# A nanobody against a GIY-YIG nuclease family protein: a case study in molecular recognition

The target is a GIY-YIG nuclease family protein from an unclassified betaproteobacterium; the sequence may be one domain of it. Residues in both chains are numbered sequentially.

Target sequence: MLRGIVTARSLMSITSASIPFTESLIANAPQAPGVFALWAGGGIVYYGRAMTIRIALDEQLRARMLSGERVSGCSWEVAADPEQRQRELMFGYLAAHQRMPLWNDPQRLPTC

Starting nanobody sequence: EVQLVESGGGLVQAGGSLRLSCVASGITVEDAIIAWYRQPPGNERDWVATILEERIIYADSVKGRFTVSRDNAKNTLYLQMNSLEPEDTATYYCWDVINRIWGQGTLVTVSS

Backbone model:
């Protein structure tokens, strides 16, 4: 309970659970705007935003099959303002780990 | 179109201070999540600090010596660097976390 008032934001996270990152399971993802996380090695390696979460996860599945990068799971959160929610998630990750998630890391992103 | 332009770099003696600027266009810095990174000669870029709204986090290596501030009227982010050490020698970049846009960088050289 929030006795003594810890802010509600300290309790929010899309890191609470993941599902296997498979075509059959992501077919159930919301057709709604929001954010998503990709998981590998027991942790989050990517935060993304989407106008349609289902479409974005399909695109990510194809991209990772093409690159050969292993993704063990995914999670998502419906959000009316995906960009703002992505900013919050990225900031929280930076605060906890002092680095970007591996695939959000600017040194590992294509320049083009 | 988002652009970030760093300035204020130069040569400074150890123990000295320097203030870097990051002028943004195409975004409003007040609403953005902007990070400072630095790249020492021959090394990868290292995270320095990140600001989102009124929240600022620092890498442990600069905590207490560096301060981020923002001037919303000038759409500019600042990095005040105090107690500079030769190990702070690097090209300093600001980076728009969400749009994944780098500035061109400004070189800081700290001599002993």
């Amino acid at each position: 309970m929030l006795r003594g008032i810890v802010t509600a934001r300290s309790l929010m996270s899309i890191t609470s659970a993941s599902i296997p990152f498979t075509e059959s399971l992501i077919a159930n993802a919301p057709q709604a705007p929001g954010v998503f996380a990709l998981w590998a090695g027991g942790g989050i390696v990517y935060y993304g935003r989407a106008m349609t979460i289902r479409i974005a996860l399909d695109e990510q599945l194809r991209a990772r099959m093409l690159s050969g990068e292993r993704v063990s799971g995914c999670s998502w959160e419906v959000a009316a303002d995906p960009e703002q929610r992505q900013r919050e998630l990225m900031f929280g990750y930076l605060a906890a780990h002092q680095r970007m998630p591996l695939w959000n890391d600017p040194q590992r992103l294509p320049t083009c | 179109e988002v652009q970030l332009v760093e300035s204020g770099g130069g040569l400074v003696q150890a123990g000295g201070s320097l203030r870097l600027s990051c002028v943004a266009s195409g975004i409003t810095v007040e609403d953005a999540i902007i990070a400072w990174y630095r790249q020492p000669p021959g090394n990868e870029r290292d995270w320095v600090a990140t600001i989102l709204e009124e929240r600022i986090i620092y890498a442990d290596s600069v905590k207490g010596r560096f301060t981020v501030s923002r001037d919303n009227a000038k759409n500019t982010l600042y990095l005040q660097m105090n107690s500079l050490e030769p190990e702070d020698t690097a090209t300093y970049y600001c980076w728009d976390v969400i749009n994944r846009i780098w500035g061109q960088g400004t070189l800081v050289t700290v001599s002993s």

The structures and the changes in binding described here were computed, not measured.

Trial 1. The first mutation was p.Ile33Val, in CDR1 of the nanobody. In the starting design, Ile33 rested against three residues of a target helix: Arg87, Met90 and Phe91. Valine keeps the branched, apolar character of isoleucine but is one carbon shorter. The mutation was disfavored by the calculation, a plain predicted loss, and the starting design remained the current lead. The variant's placement on the target was not modelled reliably, so no new contacts can be described. A likely reason is that the smaller side chain offers less apolar surface to Met90 and Phe91.

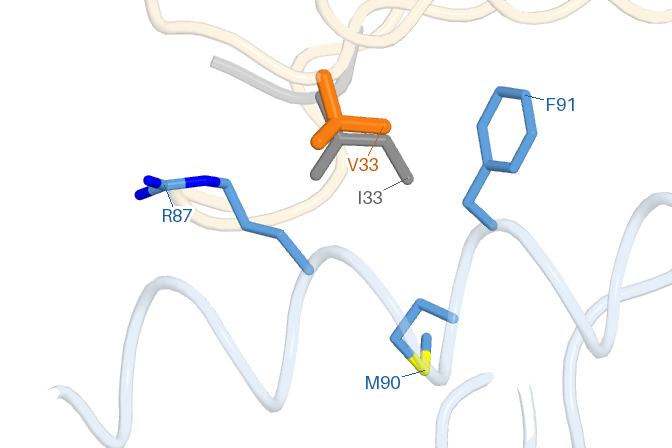
Close-up of p.Ile33Val, with the old side chain in gray, the new one in orange and the target's Arg87, Met90 and Phe91 in blue. Dashes in these pictures mark polar contacts in a single prediction; the discussion ignores those that don't recur across predictions.

Trial 2. Next came p.Ile98Met, in CDR3. Ile98 of the nanobody lay against the target's Glu83, Gln86 and Arg87, a polar and charged stretch of helix. Methionine is also apolar, but longer and unbranched. Predicted binding was about the same, and the current lead was kept. Met98 still met Gln86 and Arg87 but no longer Glu83. Elsewhere, Ile33 and Val97 both lost contact with the target's Met90, and a hydrogen bond from the nanobody's Asp60 to the target's Gln98 disappeared. Why these losses carried no predicted cost is not evident from the contacts.

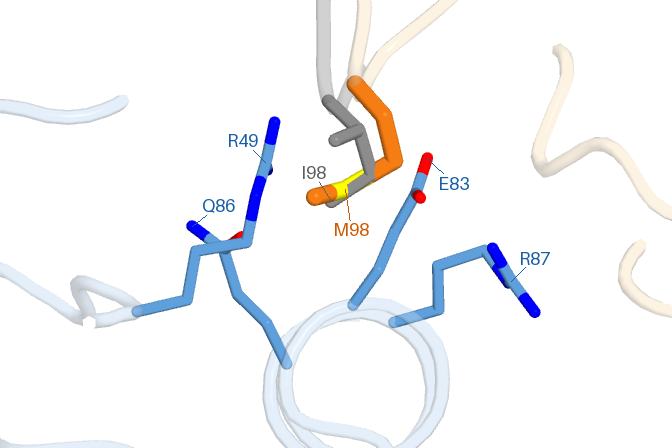
Close-up of p.Ile98Met with the target's Arg49, Glu83, Gln86 and Arg87.

Trial 3. Position 33 was changed again, this time by p.Ile33Phe. The isoleucine being replaced touched the target's Arg87, Met90 and Phe91, and phenylalanine puts a larger, aromatic side chain in the same place. The calculation strongly favored the mutation, a large predicted gain, and the Phe33 design became the current lead. Phe33 met the same three target residues. The gain came despite the loss of the Asp60 hydrogen bond to the target's Gln98 and of Ile98's contact with Gln86. The greater apolar surface of the ring, set against Met90 and Phe91, probably accounts for it.

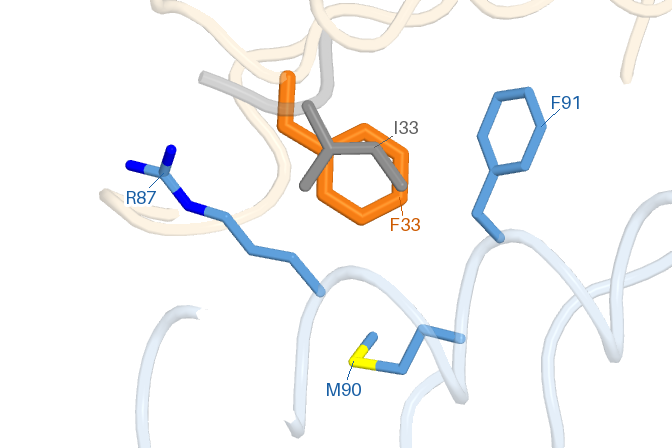
Close-up of p.Ile33Phe with the target's Arg87, Met90 and Phe91.

Trial 4. Two CDR2 mutations were made together, p.Arg55Lys and p.Tyr58His. Arg55 formed a salt bridge with the target's Glu88 and lay along Phe91, while Tyr58 made only marginal contact with Gln98. The pair left predicted binding essentially unchanged, so the current lead stood. Lys55 kept the contact with Phe91 but not the salt bridge, and His58 stayed at the margin near Gln98. The nanobody's Glu53 gained a hydrogen bond to the target's Gln84, which may have offset the lost salt bridge, although the two changes cannot be separated here.

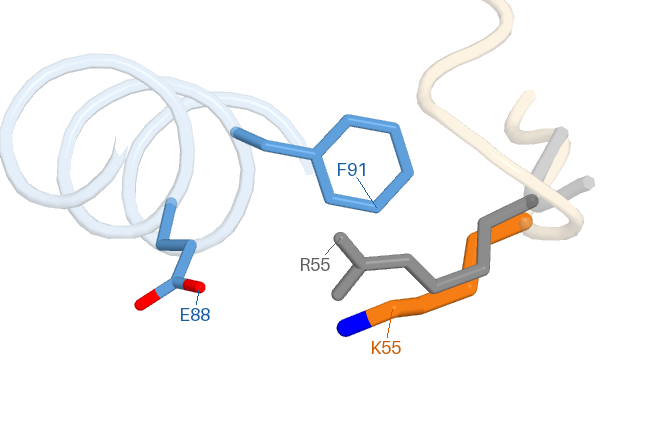
Close-up of p.Arg55Lys with the target's Glu88 and Phe91.

Trial 5. This trial combined p.Leu52Val and p.Ile57Leu, both in CDR2. Leu52 touched the target's Arg87 and Phe91; Ile57 sat over the apolar group formed by Phe91, Leu94 and Ala95. Predicted binding was weaker, and the mutations were not carried forward. Val52 retained Phe91 but lost Arg87, whereas Leu57 kept all three of its partners. Thr50, a neighbor in CDR2, also lost its contact with Phe91. The shorter side chain at position 52 may be the main cause, but the trial does not isolate it.

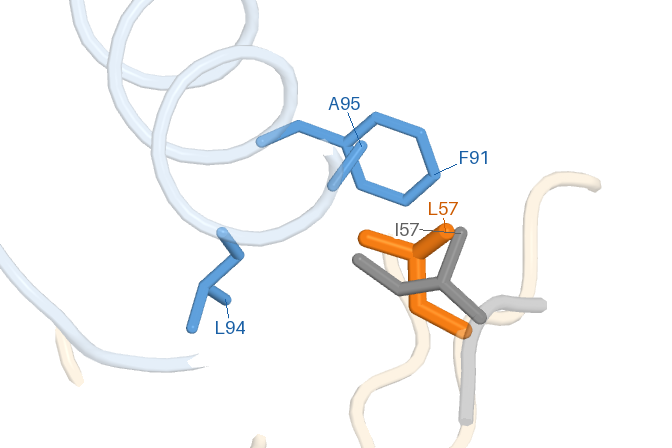
Close-up of p.Ile57Leu with the target's Phe91, Leu94 and Ala95.

Trial 6. The mutations were p.Asp31Arg in CDR1 and p.Leu52Phe in CDR2. The backbone of Asp31 made a hydrogen bond to the target's Arg87, and Leu52 touched Arg87 and Phe91. A large predicted loss followed, and the current lead was unchanged. Arg31 held no steady contact with the target. Phe52 kept both of leucine's partners and added Glu88, while Glu53 gained a hydrogen bond to Gln84. The added contacts did not rescue the design; one plausible contribution is repulsion between the new positive charge at position 31 and the target's Arg87.

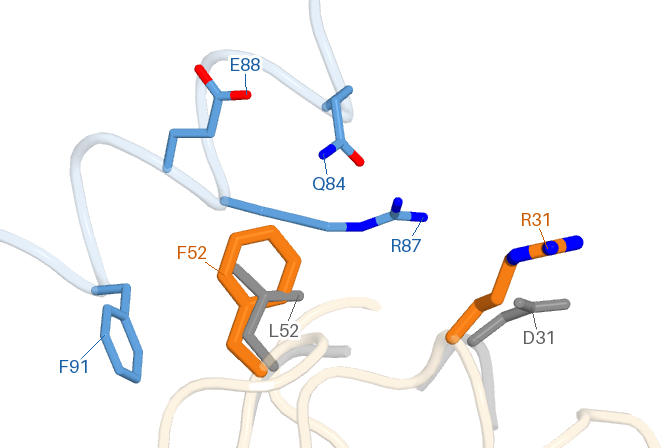
Close-up of p.Leu52Phe and p.Asp31Arg with the target's Gln84, Arg87, Glu88 and Phe91.

Trial 7. A single CDR2 mutation, p.Ile57Val, was tested on the current lead. Ile57 covered the target's Phe91, Leu94 and Ala95, and valine is a slightly smaller side chain of the same branched, apolar kind. The calculation put the two designs level, and the lead was retained. Val57 touched the same three residues. It seems that this apolar patch can be covered adequately by the smaller group.

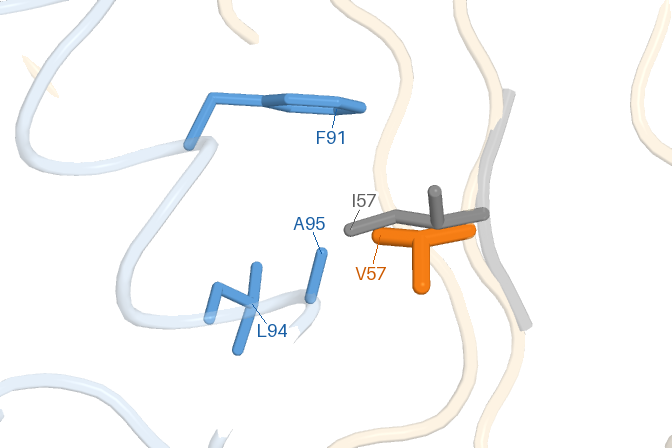
Close-up of p.Ile57Val with the target's Phe91, Leu94 and Ala95.

Trial 8. Here p.Leu52Phe was made alone. As before, Leu52 touched the target's Arg87 and Phe91. The mutation was disfavored by the calculation, though the loss was plain rather than large, and leucine stayed in the lead. Phe52 again reached Glu88 in addition to Arg87 and Phe91, and Glu53 again gained its hydrogen bond to Gln84. Against this, the backbone hydrogen bond from Asp31 to Arg87 was lost, as was Phe33's contact with Met90. The bulk of the added ring may have disturbed its neighbors. Since the loss was greater when p.Asp31Arg was also present, arginine at position 31 probably added to the harm in trial 6.

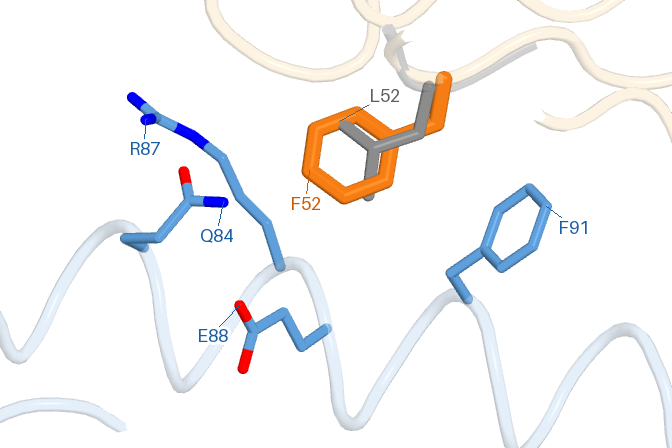
Close-up of p.Leu52Phe with the target's Gln84, Arg87, Glu88 and Phe91.

Trial 9. Three mutations were combined: p.Asp31Ser and p.Phe33Trp in CDR1, and p.Ile56Leu in CDR2. Asp31 contributed its backbone hydrogen bond to the target's Arg87, Phe33 lay against Arg87, Met90 and Phe91, and Ile56 only grazed Phe91. The result was a predicted loss, and the current lead stood. Trp33 kept its predecessor's three partners and added Met100, but the nanobody's Val97 gave up its own contact with Met100. Ser31 made no steady contact, and Leu56 was as marginal as isoleucine. The larger tryptophan may simply have displaced Val97, leaving little net benefit, but the responsible mutation cannot be identified.

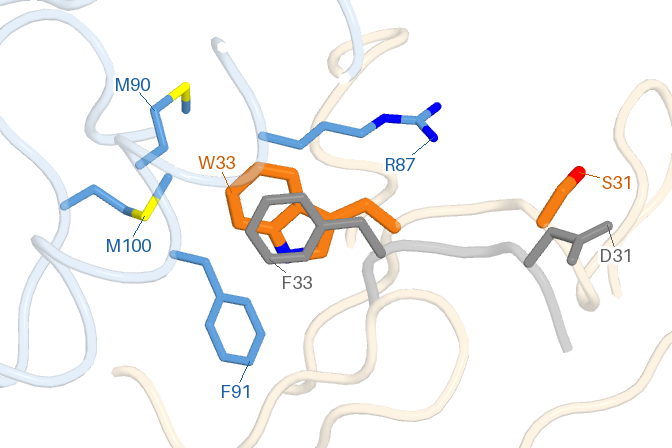
Close-up of p.Phe33Trp and p.Asp31Ser with the target's Arg87, Met90, Phe91 and Met100.

Trial 10. The three mutations were p.Phe33Met in CDR1, p.Ile57Val in CDR2 and p.Val97Thr in CDR3. Phe33 touched the target's Arg87, Met90 and Phe91; Ile57 covered Phe91, Leu94 and Ala95; Val97 lay against Met100. Together they were favored by the calculation, a plain predicted gain, and all three passed into a new current lead. Met33 and Val57 preserved the contacts of the residues they replaced, while Thr97 turned up against Met90 instead of Met100. Hydrogen bonds also appeared from Glu53 to Gln84 and from the backbone of Tyr58 to Gln98. As p.Ile57Val alone had made no difference in trial 7, the gain probably came from the other two mutations or from the combination.

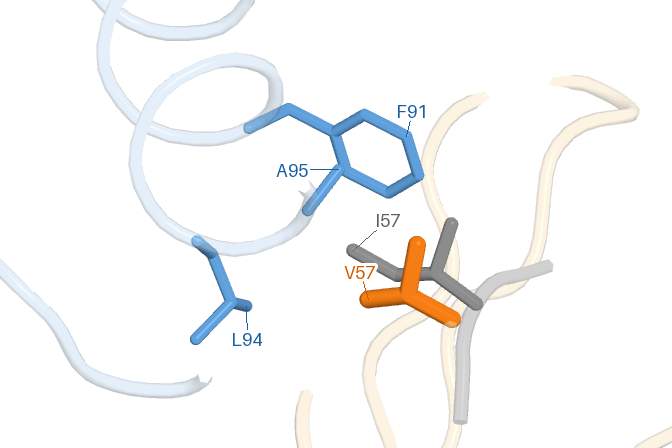
Close-up of p.Ile57Val with the target's Phe91, Leu94 and Ala95.

Trial 11. CDR2 received p.Thr50Leu, p.Arg55Tyr and p.Ala59Ser. Thr50 met the target's Phe91 and Leu94, Arg55 lay against Phe91, and Ala59 had slight contact with Gln98. Predicted binding was much weaker, and none of the three was adopted. The model gave no dependable placement for this variant, so its contacts cannot explain the loss. Both Leu50 and Tyr55 are bulkier or more rigid than what they replaced, and crowding near Phe91 is one possibility.

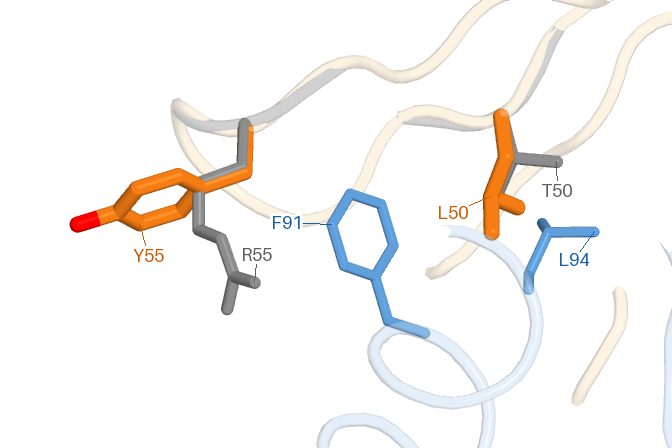
Close-up of p.Thr50Leu and p.Arg55Tyr, with the variant laid onto the earlier design's pose, and the target's Phe91 and Leu94.

Trial 12. The pair p.Asp31Tyr, in CDR1, and p.Glu53Gly, in CDR2, was tried next. In the current lead Asp31 had only slight contact with the target's Arg87, and Glu53 made a hydrogen bond to Gln84. The calculation found no real difference, and the lead was kept. Tyr31 brushed Gln84 and Arg87, while Gly53, with no side chain to offer, had no steady contact. The Gln84 hydrogen bond therefore appears dispensable, at least when tyrosine is present at position 31.

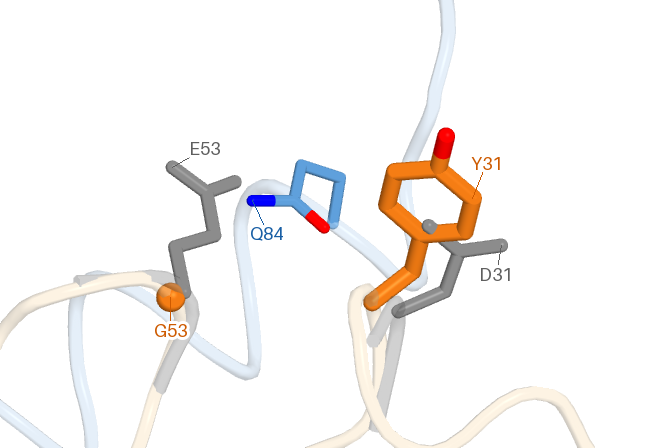
Close-up of p.Asp31Tyr and p.Glu53Gly with the target's Gln84.

Trial 13. One mutation was made in each CDR: p.Met33Leu, p.Leu52Ile and p.Arg100Ser. Met33 touched the target's Arg87, Met90 and Phe91; Leu52 touched Arg87 and Phe91; Arg100 lay at the fringe, near Asn104, Asp105, Leu109 and Pro110. The calculation returned a large predicted loss, and the current lead survived. No trustworthy placement was obtained, so the contacts offer no explanation. Two of the changes alter the shape of apolar side chains facing Phe91, which may matter, but the three effects cannot be told apart.

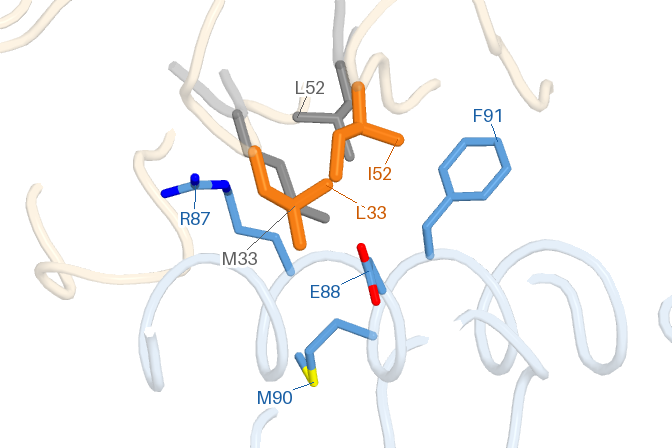
Close-up of p.Met33Leu and p.Leu52Ile with the target's Arg87, Glu88, Met90 and Phe91.

Trial 14. Three CDR2 mutations followed: p.Glu53Asp, p.Arg55Gly and p.Tyr58Gln. Glu53 made a hydrogen bond to the target's Gln84, Arg55 lay along Phe91, and the backbone of Tyr58 made a hydrogen bond to Gln98. Predicted binding was weaker, and the lead did not change. Asp53 and the backbone of Gln58 both kept their hydrogen bonds, but Gly55 had little left to place against Phe91. The missing side chain at position 55 is thus the likeliest cause, though not a proven one.

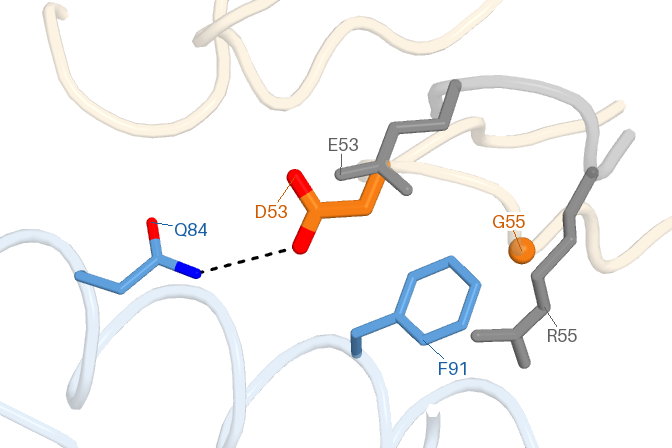
Close-up of p.Glu53Asp and p.Arg55Gly with the target's Gln84 and Phe91.

Trial 15. The CDR2 mutations p.Thr50Ser and p.Glu53Arg were paired. Thr50 rested on the target's Phe91 and Leu94, and Glu53 made its hydrogen bond to Gln84. Predicted binding was about equal to that of the current lead, which was retained. Ser50, lacking threonine's methyl group, kept Phe91 but lost Leu94. Arg53 had only slight contact with Gln84, and Ile98 gained contact with Gln86. Reversing the charge at position 53 had no visible cost, which suggests that this edge of the interface is permissive.

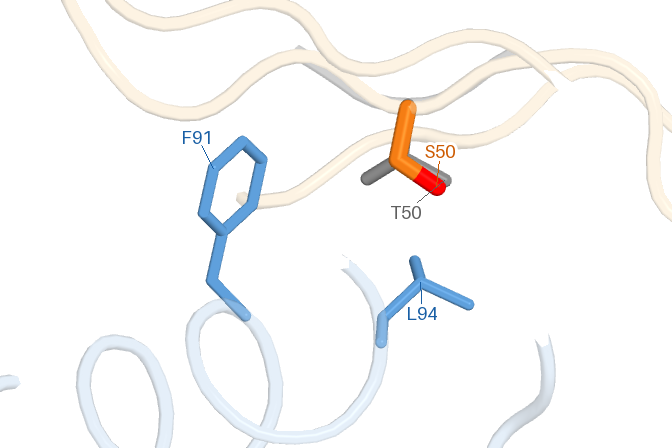
Close-up of p.Thr50Ser with the target's Phe91 and Leu94.

Trial 16. This trial joined p.Asp31Thr in CDR1 to p.Ile98Met in CDR3. Asp31 had slight contact with the target's Arg87, and Ile98 lay against Glu83 and Arg87. The pair was favored by the calculation, a plain predicted gain, and both mutations entered the new current lead. Thr31 remained marginal at Arg87. Met98 touched Glu83, Gln86, Arg87 and Met90, although Thr97 lost Met90. The longer, flexible methionine probably helped by covering more of the helix. The same mutation had made no difference in trial 2, so its value may depend on the surrounding residues or on Thr31.

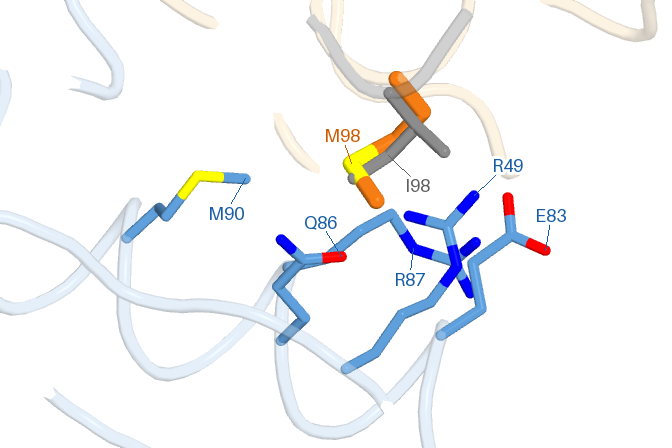
Close-up of p.Ile98Met with the target's Arg49, Glu83, Gln86, Arg87 and Met90.

Trial 17. The mutations were p.Thr28Ser in CDR1, p.Val57Arg in CDR2 and p.Met98Leu in CDR3. Thr28 had no steady contact; Val57 covered the target's Phe91, Leu94 and Ala95; Met98 touched Glu83, Gln86, Arg87 and Met90. The combination was disfavored by the calculation, and the lead stayed as it was. Arg57 lost Leu94 and Leu98 lost Met90. Backbone hydrogen bonds from Tyr58 and Asp60 to Gln98 also vanished, as did Trp47's contact with that residue, while Met33 gained Met100 and Thr97 gained Met90. A charged group set against an apolar patch is a reasonable suspect, but the trial does not single it out.

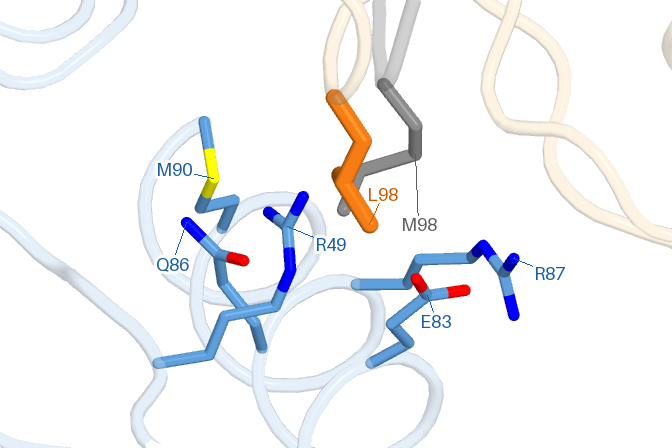
Close-up of p.Met98Leu with the target's Arg49, Glu83, Gln86, Arg87 and Met90.

Trial 18. Three mutations were made: p.Ile56Asp in CDR2, and p.Trp95Phe and p.Met98His in CDR3. Ile56 grazed the target's Phe91, Trp95 lay against Pro106, and Met98 spanned Glu83, Gln86, Arg87 and Met90. Predicted binding was weaker, and the current lead was left in place. Asp56 was still marginal and Phe95 still met Pro106, but His98 touched only Arg49 and Glu83. Thr97 regained Met90, and Asp60 lost its contact with Gln98. Histidine's shorter, more polar side chain probably covered the helix less well, though the other mutations may have contributed.

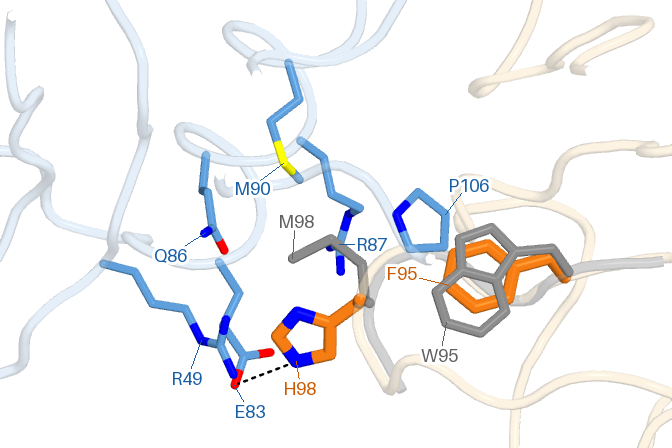
Close-up of p.Met98His and p.Trp95Phe with the target's Arg49, Glu83, Gln86, Arg87, Met90 and Pro106.

The best design overall was the one reached in trial 16. It differs from the starting nanobody by p.Asp31Thr, p.Ile33Met, p.Ile57Val, p.Val97Thr and p.Ile98Met, and its predicted binding is much stronger than that of the starting design.

Final nanobody sequence: EVQLVESGGGLVQAGGSLRLSCVASGITVETAMIAWYRQPPGNERDWVATILEERIVYADSVKGRFTVSRDNAKNTLYLQMNSLEPEDTATYYCWDTMNRIWGQGTLVTVSS

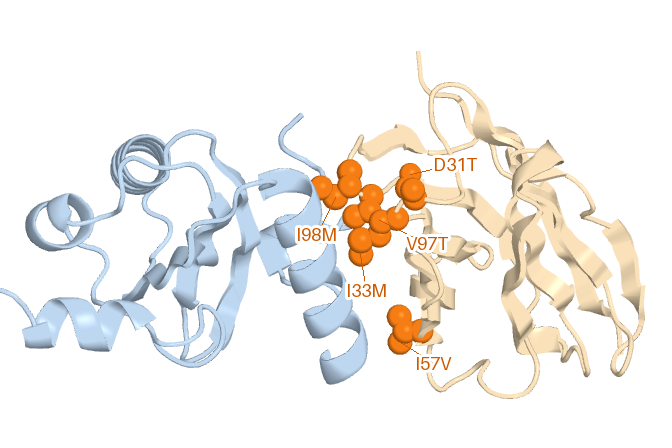
The whole final complex, with the target in pale blue, the nanobody in pale orange and the side chains that differ from the starting design shown as orange spheres.

What this target wants from a binder, according to the predictions, is an apolar surface laid along the helix that carries Arg87, Met90, Phe91, Leu94 and Ala95. Position 33 of the nanobody is central. The predictions favor a large apolar side chain there: phenylalanine clearly improved on isoleucine and valine was worse, while methionine belonged to a winning combination. Tryptophan and leucine appeared only in losing combinations, so size alone is not a sufficient guide.

Position 52 is best left as leucine. Phenylalanine was worse on its own, and valine and isoleucine occurred only in losing combinations. Position 57 favors a compact apolar residue, with valine and isoleucine equivalent when compared directly; arginine there was part of a losing set. At position 98, methionine is favored in the final setting, where it spans Glu83 to Met90, but it gave no gain in the starting design. Leucine and histidine did worse there, each alongside other mutations.

Around this core, a small residue at position 50 and a long, positively charged one at position 55 look suitable: serine and lysine were tolerated, whereas leucine, tyrosine and glycine came with losses. Trp95, resting against Pro106, is prudently kept, although its replacement was never tested alone. Positions 31 and 53 are more permissive, but arginine at 31, near the target's Arg87, is best avoided. The predictions advise against trimming position 33, adding bulk at position 52 and, more tentatively, placing charge over the Phe91, Leu94 and Ala95 patch. They also show that an extra contact is no guarantee of stronger predicted binding.